# Fitting a minibinder to a PIN domain surface

A surface that mixes small hydrophobic side chains with acidic groups and backbone atoms poses a chemical problem. Covering its nonpolar parts is favorable, but any polar group stripped of water needs a new partner. The target here, a PIN domain-containing protein from Pseudomonadota, presented such a surface across helices and loops.

Target sequence: MSMVLDTDVMVAALRSPGGASAELLSQVLVGDRTAMASVPLFVEYESVMSRSEHLKAAGAVVADVQNLLDVLAGVIEPVEIRYLWRPQLTDADDDMVLECAANGNARHLVTFNVADFKGPAERFGVRPLTPGQMLKETKP

Starting minibinder, 65 residues: MITKKELKKEIKERFKEKFEEALDKAEESGEIKNKADRFKFIMKFIKEFAKEVREIIKEFEEENR

Here is the predicted structure of the unmutated complex.
Amino acid sequence: MSMVLDTDVMVAALRSPGGASAELLSQVLVGDRTAMASVPLFVEYESVMSRSEHLKAAGAVVADVQNLLDVLAGVIEPVEIRYLWRPQLTDADDDMVLECAANGNARHLVTFNVADFKGPAERFGVRPLTPGQMLKETKP
Amino acid sequence: MITKKELKKEIKERFKEKFEEALDKAEESGEIKNKADRFKFIMKFIKEFAKEVREIIKEFEEENR
């Protein structure tokens, strides 16, 4: 089951080890689920997750984020961006995540901002859903 | 003597072997009781593995001098 993780999900996993985002990311890291990412999306993960407010909330340092993403890069399915669709959403940063999902032919786009993606994602056959909803897509 | 591609493959294989063994042991010992413990364990393991990666890179550089 292929999916793309929005950056807000990555931040939530870092900040809330007991939450659905952290569980989902754990499943990706151990190989139970397959996630996809493009180079631009990976750069955004590092940039946003390394912001001081997120590091402080997580009790982490920049190196922890960098190490996590290095490991994630080793298990993630890379996506080459061949088609750019701009603008598609009210927020241009969301376009990057949707571009990754569309170019990768992902079935799911995991995000806390389902409403922002709902119409645009459906045009590419991509279903947006929350981390908690994504966990229910496999056997409980 | 080994290429950059071969080094990357060796690092990935070492991570997989050590991670699977460490995770299995942590689950068997009862160290992992819930979802939060599992994620915290994974983050701790990644931090420790980063030290080993640094050593692997040092060995690679010494062999290719």

All structures and effects on binding described here were computed predictions, not laboratory measurements. Each trial mutated the best design so far, called the parent, and was compared with it. Mutated residues always belonged to the binder.

## 1. Lys12Gln

Lys12, in helix 1, had no assignable partners because the starting design could not be placed reliably on the target. Judged against the parent, Lys12Gln conferred essentially no change in predicted binding. Placement remained uncertain without this charge, and the parent was retained.

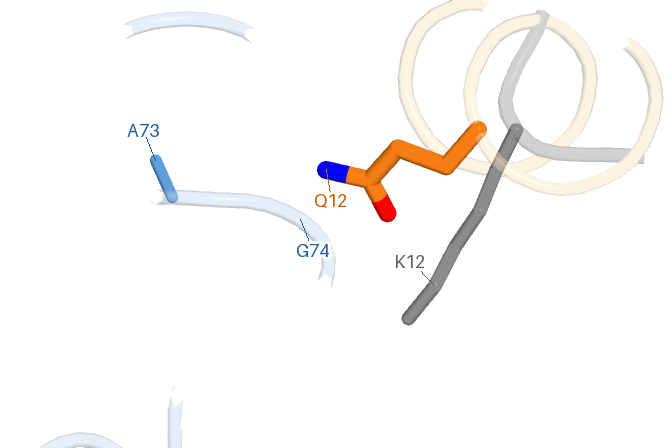
Lys12Gln is shown with the old side chain in gray, the new one in orange, and target residues Ala73 and Gly74 in blue. In every panel, a dashed line is a polar contact in that particular model; a bond that most other predictions lack is treated as absent in the text.

## 2. Phe39Tyr

This mutation added a hydroxyl to Phe39 in helix 2, whose contacts were likewise unknown. The binder with Phe39Tyr was a weaker predicted hit than the parent and was dropped. Burying a hydroxyl can be costly, but there was no dependable geometry to check that explanation.

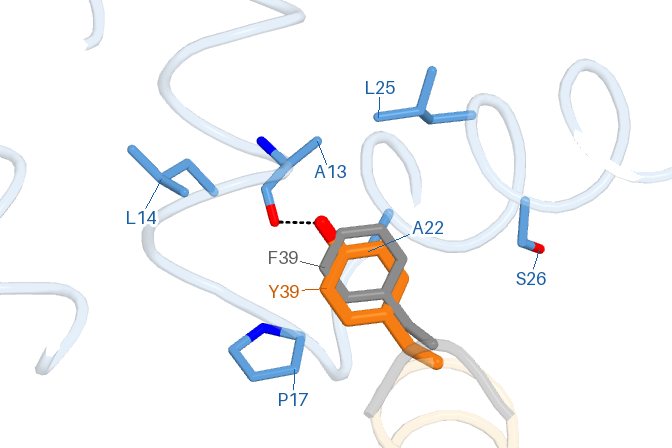
Phe39Tyr is shown with target Ala13, Leu14, Pro17, Ala22, Leu25 and Ser26.

## 3. Phe39Leu

The same ring, still without defined partners, became a smaller, branched side chain. The computed read on Phe39Leu was a loss in affinity, so phenylalanine stayed. The complex remained unresolved, though the result suggested that hydrophobicity alone was insufficient here.

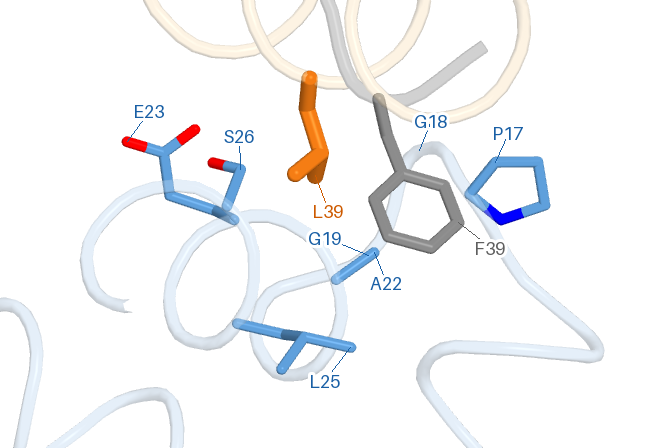
Phe39Leu is shown with target residues including Pro17, Ala22 and Leu25.

## 4. Ile46Leu

Ile46, in helix 2 and also without established contacts, was exchanged for its isomer. Ile46Leu amounted to a downgrade in predicted binding and was discarded. No trustworthy interface emerged to explain why moving the branch point mattered.

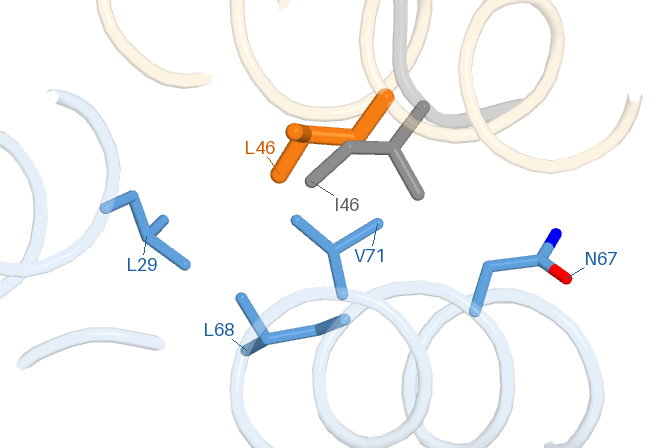
Ile46Leu is shown with target Leu29, Asn67, Leu68 and Val71.

## 5. Phe39Met

A flexible thioether replaced Phe39, whose partners remained undefined. The predicted binding outcome for Phe39Met, relative to the parent, was a loss, and it was rejected. Placement was again uncertain, but the three substitutions together suggested a preference for a nonpolar aromatic ring.

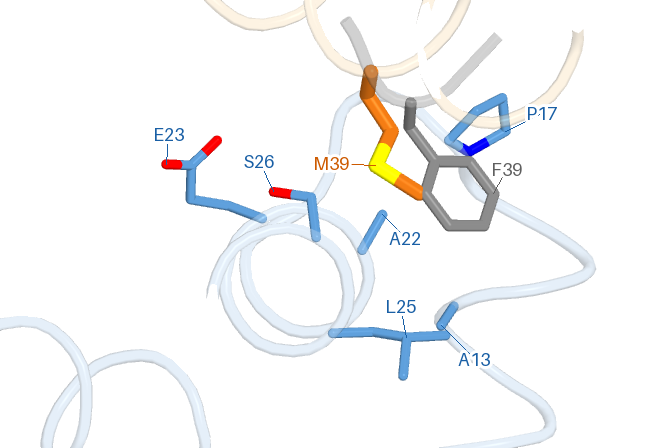
Phe39Met is shown with target residues including Ala13, Pro17, Ala22 and Leu25.

## 6. Asn64His

Asn64, at the end of helix 2, had no known partner. Asn64His was predicted to be affinity-neutral and was not kept. The imidazole left the binder's position on the target just as unsettled.

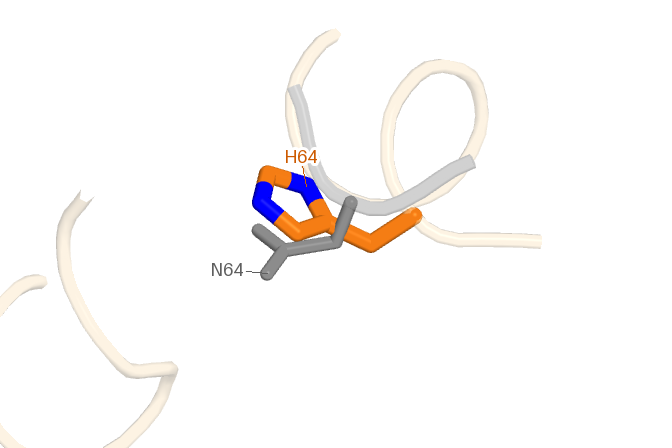
Asn64His is shown with the old binder overlaid on the new pose and no target residue close enough to draw.

## 7. Ala36Phe + Lys40Phe

Ala36 and Lys40, a turn apart in helix 2 and without assignable contacts, both became aromatic. Judged against the parent, the pair conferred diminished predicted binding and was set aside. The added hydrophobic bulk produced no reliable interface, and neither mutation could be blamed individually.

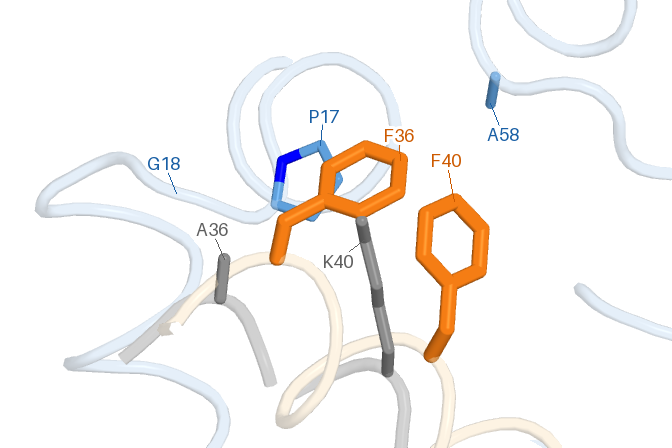
Ala36Phe + Lys40Phe is shown with target Pro17, Gly18 and Ala58.

## 8. Ile42Met

Ile42, another helix 2 residue with undetermined contacts, gave way to a longer, unbranched side chain. The binder with Ile42Met was a stronger predicted hit and became the parent.

The complex now had a credible arrangement, with Met42 resting against target Ser26 and Leu29. Methionine's reach and flexibility may have suited this helical surface better than the stiffer, beta-branched isoleucine.

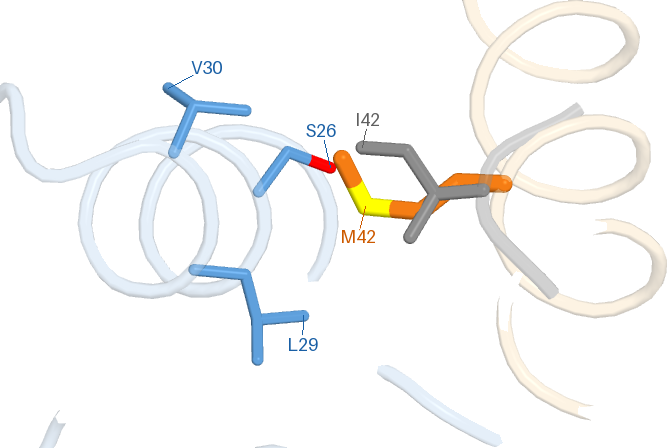
Ile42Met is shown with target Ser26, Leu29 and Val30.

## 9. Lys8Arg

In helix 1, Lys8 hydrogen-bonded to the backbone of target Ala73 and Ile76. The computed read on Lys8Arg was a gain in affinity, and it was carried forward.

Arg8 traded those bonds for packing against target Gly74 and Pro78. Its broad, flat guanidinium group may have covered this helix end better while keeping the positive charge, enough to offset the lost bonds.

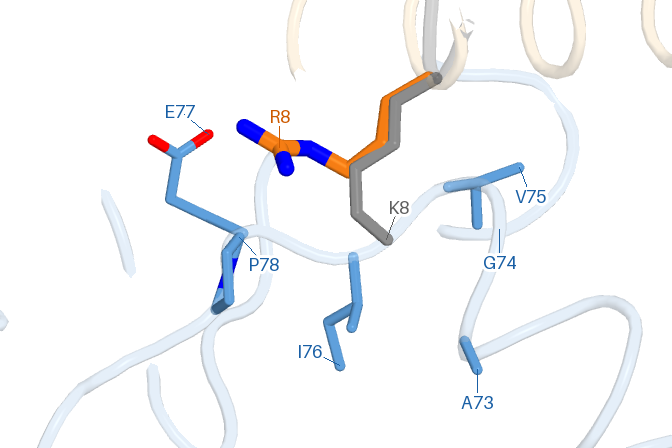
Lys8Arg is shown with target residues Ala73 through Pro78.

## 10. Lys12Gln

Lys12 now lay against target Val75 and hydrogen-bonded to its backbone. On this parent, Lys12Gln was an upgrade to predicted binding and was kept.

Gln12 bonded to the backbone of target Val28 and touched Val30, Gly31 and Val75. Binder Ile11 and Lys16 gained packing on target Val75 and Val30, respectively, while binder Phe19 lost target Val30 and Met42 lost target Leu29. The neutral amide apparently suited this partly nonpolar junction. The same mutation had made no difference in trial 1, so its value probably depended on the intervening changes.

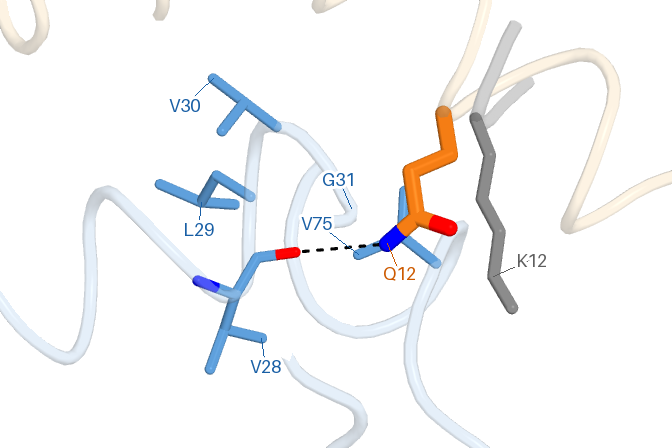
Lys12Gln is shown with target Val28, Leu29, Val30, Gly31 and Val75.

## 11. Ile11Lys

Ile11, in helix 1, covered target Gly74 and Val75. The predicted binding outcome for Ile11Lys, compared with the parent, was a large loss, and isoleucine stayed. The binder could no longer be placed reliably, probably because this patch offered nothing to compensate for burying a charge.

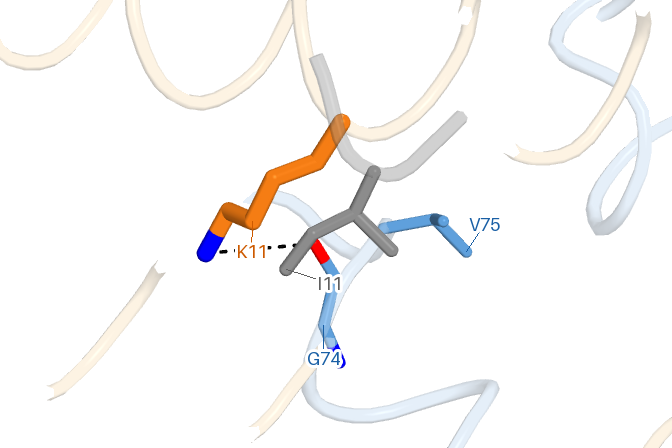
Ile11Lys is shown with target Gly74 and Val75.

## 12. Phe39His + Met42Ser

Phe39 now nestled among target Ala13, Pro17, Ala22 and Leu25, while Met42 touched target Ser26. Phe39His + Met42Ser was predicted to be affinity-reducing and was dropped.

His39 kept only Pro17, and Ser42 had no consistent partner. Binder Ala36 and Lys40 lost target Pro17, while Arg8 exchanged target Pro78 for Ile76. The smaller, more polar side chains probably loosened helix 2's packing, though their effects could not be separated.

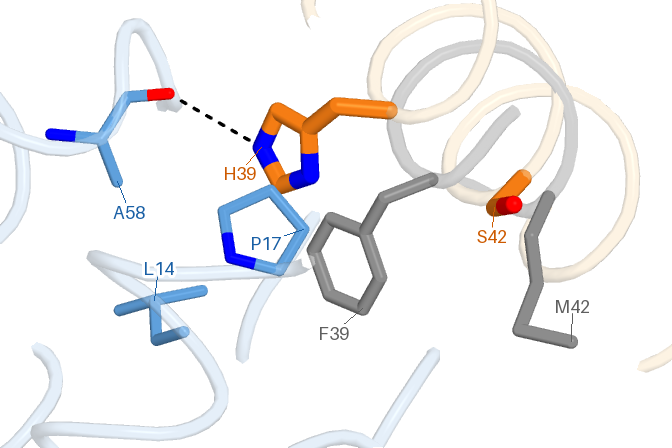
Phe39His + Met42Ser is shown with target Leu14, Pro17 and Ala58, with the old binder overlaid on the new pose.

## 13. Lys16Ile

Lys16, in helix 1, leaned on target Val30 and formed a salt bridge with Asp32. Judged against the parent, Lys16Ile conferred greatly diminished predicted binding and was rejected.

Ile16 kept Val30 but lost the salt bridge. Binder Gln12 also lost its bond to target Val28, and Arg8 and Ile11 slipped off target Val75. Renewed packing of Phe19 on target Val30 and Met42 on target Leu29 did not compensate, suggesting that the charge pair had helped position helix 1.

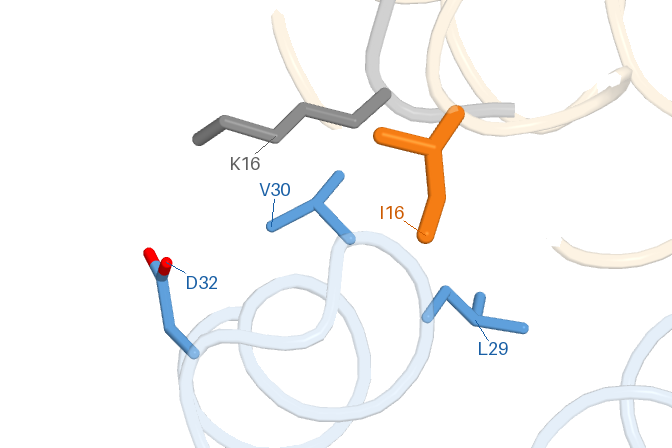
Lys16Ile is shown with target Leu29, Val30 and Asp32.

## 14. Lys16Arg + Ile57Gln

Lys16 still engaged target Val30 and Asp32, whereas Ile57 in helix 2 had no lasting target contact. The binder with Lys16Arg + Ile57Gln was a stronger predicted hit and became the parent.

Arg16 preserved the salt bridge and hydrogen-bonded to the Val30 backbone, while Gln57 only grazed target Gly74. Arginine's ability to serve several acceptors at once offered a plausible explanation, but neither mutation was tested alone.

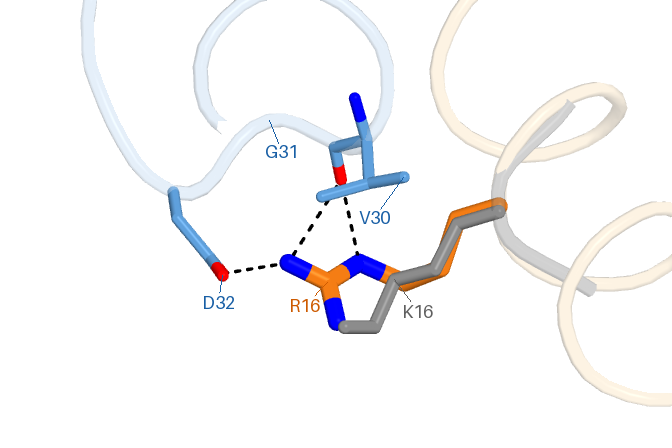
Lys16Arg is shown with target Val30, Gly31 and Asp32.

## 15. Phe15Gln + Arg16Glu

Phe15, in helix 1, spanned target Leu29, Val30 and Val71, while Arg16 held the target's Val30 backbone and Asp32. The computed read on Phe15Gln + Arg16Glu was a large loss in affinity, and the parent stood.

No dependable binding arrangement survived. Removing the ring probably sacrificed hydrophobic packing, and glutamate would be expected to repel Asp32. Either or both could have been responsible.

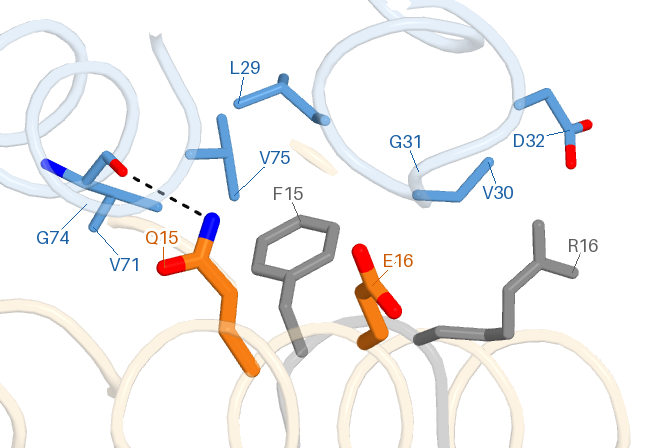
Phe15Gln + Arg16Glu is shown with target residues including Leu29, Val30, Asp32 and Val71.

## 16. Ile2Gln + Ser29Lys

Neither Ile2, in the N-terminal loop, nor Ser29, in helix 1, consistently touched the target. Ile2Gln + Ser29Lys was a neutral change for predicted binding and was not adopted. The new residues also stayed out of the interface, which probably explained the tolerance.

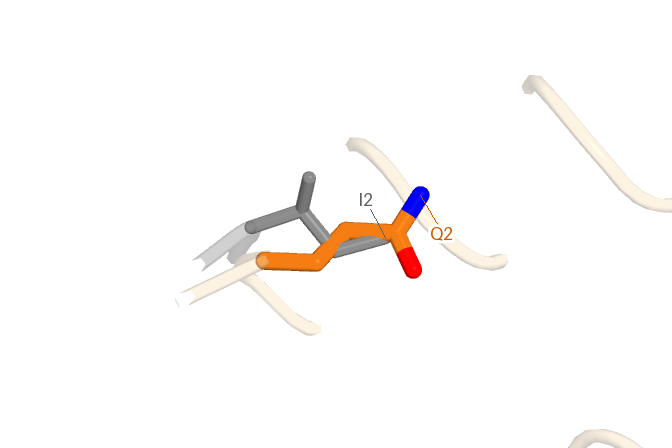
Ile2Gln is shown with no target residue near enough to draw.

## 17. Arg38Tyr + Phe39His

In helix 2, Arg38 brushed target Glu23, while Phe39 contacted target Ala13, Pro17, Ala22 and Leu25. The predicted binding outcome for Arg38Tyr + Phe39His, against the parent, was a large loss, and the pair was discarded.

Tyr38 found no stable partner. His39 retained Pro17 and hydrogen-bonded to the backbone of target Ala58, but binder Ala36 and Lys40 lost Pro17, and Met43 lost target Leu68. The new bond apparently could not replace the missing packing, although histidine's share of the loss was not isolated.

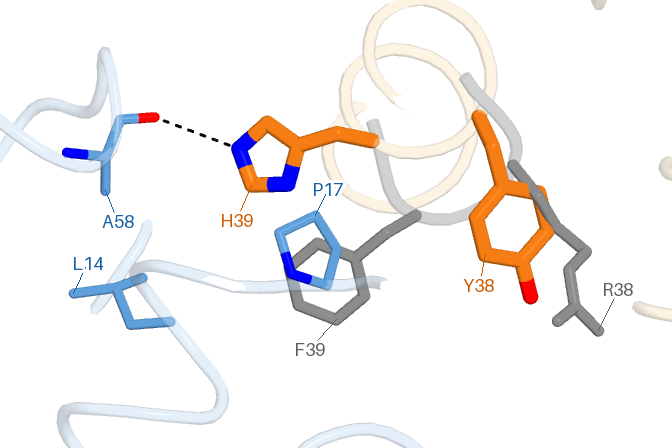
Arg38Tyr + Phe39His is shown with target Leu14, Pro17 and Ala58, with the old binder overlaid on the new pose.

## 18. Phe39Leu + Gln57His

Phe39 occupied the same nonpolar patch, and Gln57 lightly touched target Gly74. Phe39Leu + Gln57His was predicted to be strongly affinity-reducing and was not kept.

Leu39 reached target Pro17 and Ala22 but not Ala13 or Leu25, while His57 merely skimmed Gly74. Incomplete filling by leucine seemed the likelier cause, consistent with trial 3, though a contribution from His57 remained possible.

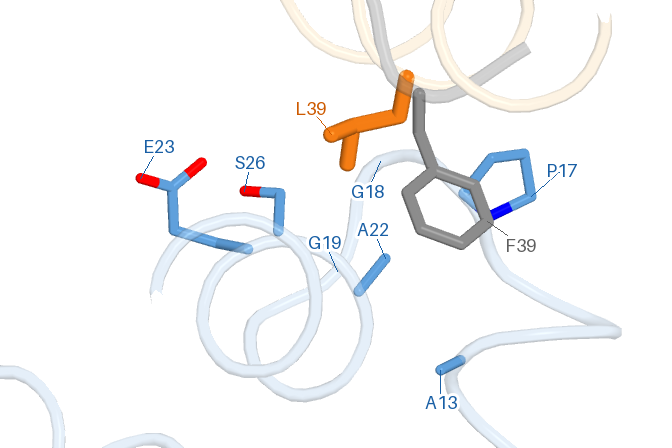
Phe39Leu is shown with target residues including Ala13, Pro17, Ala22 and Ser26.

## What the predictions favored

The best design came from trial 14 and carried Lys8Arg + Lys12Gln + Lys16Arg + Ile42Met + Ile57Gln. Its predicted binding was far better than the starting design's, and its interface was modelled with confidence.

Final sequence: MITKKELRKEIQERFREKFEEALDKAEESGEIKNKADRFKFMMKFIKEFAKEVREIQKEFEEENR

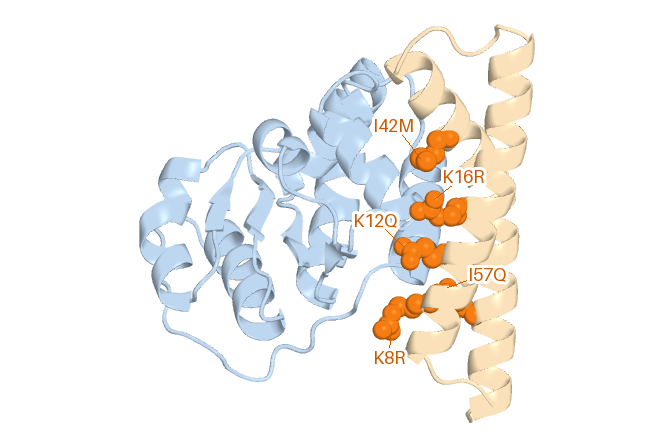
The final complex is shown with the target in pale blue, the binder in pale orange, and side chains that differ from the start as orange spheres.

On binder helix 1, the predictions favored a hydrophobic strip: Ile11 on target Gly74 and Val75, Phe15 across Leu29, Val30 and Val71, and Phe19 on Val30. Alongside it, they favored arginine at position 8 against target Gly74, Val75 and Pro78, a neutral amide at 12 for the Val28 backbone, and a positive hydrogen-bond donor at 16 for Asp32 and the Val30 backbone.

On helix 2, they favored phenylalanine at 39 for target Ala13, Pro17, Ala22 and Leu25, and flexible methionine at 42 against Ser26. Binder Ala36 and Lys40 also met Pro17. Binder Met43, Ile46, Phe49, Ala50 and Val53 covered the target helix bearing Asn67, Leu68 and Val71, while Arg54 paired with target Asn67 and Asp70. Of that last group, only position 46 was varied, and isoleucine was preferred to leucine.

The predictions argued against placing a charge at 11, removing the positive charge at 16, or making 39 smaller, nonaromatic or more polar. They favored close-fitting nonpolar side chains bordered by polar groups matched to the target's backbone and acidic residues.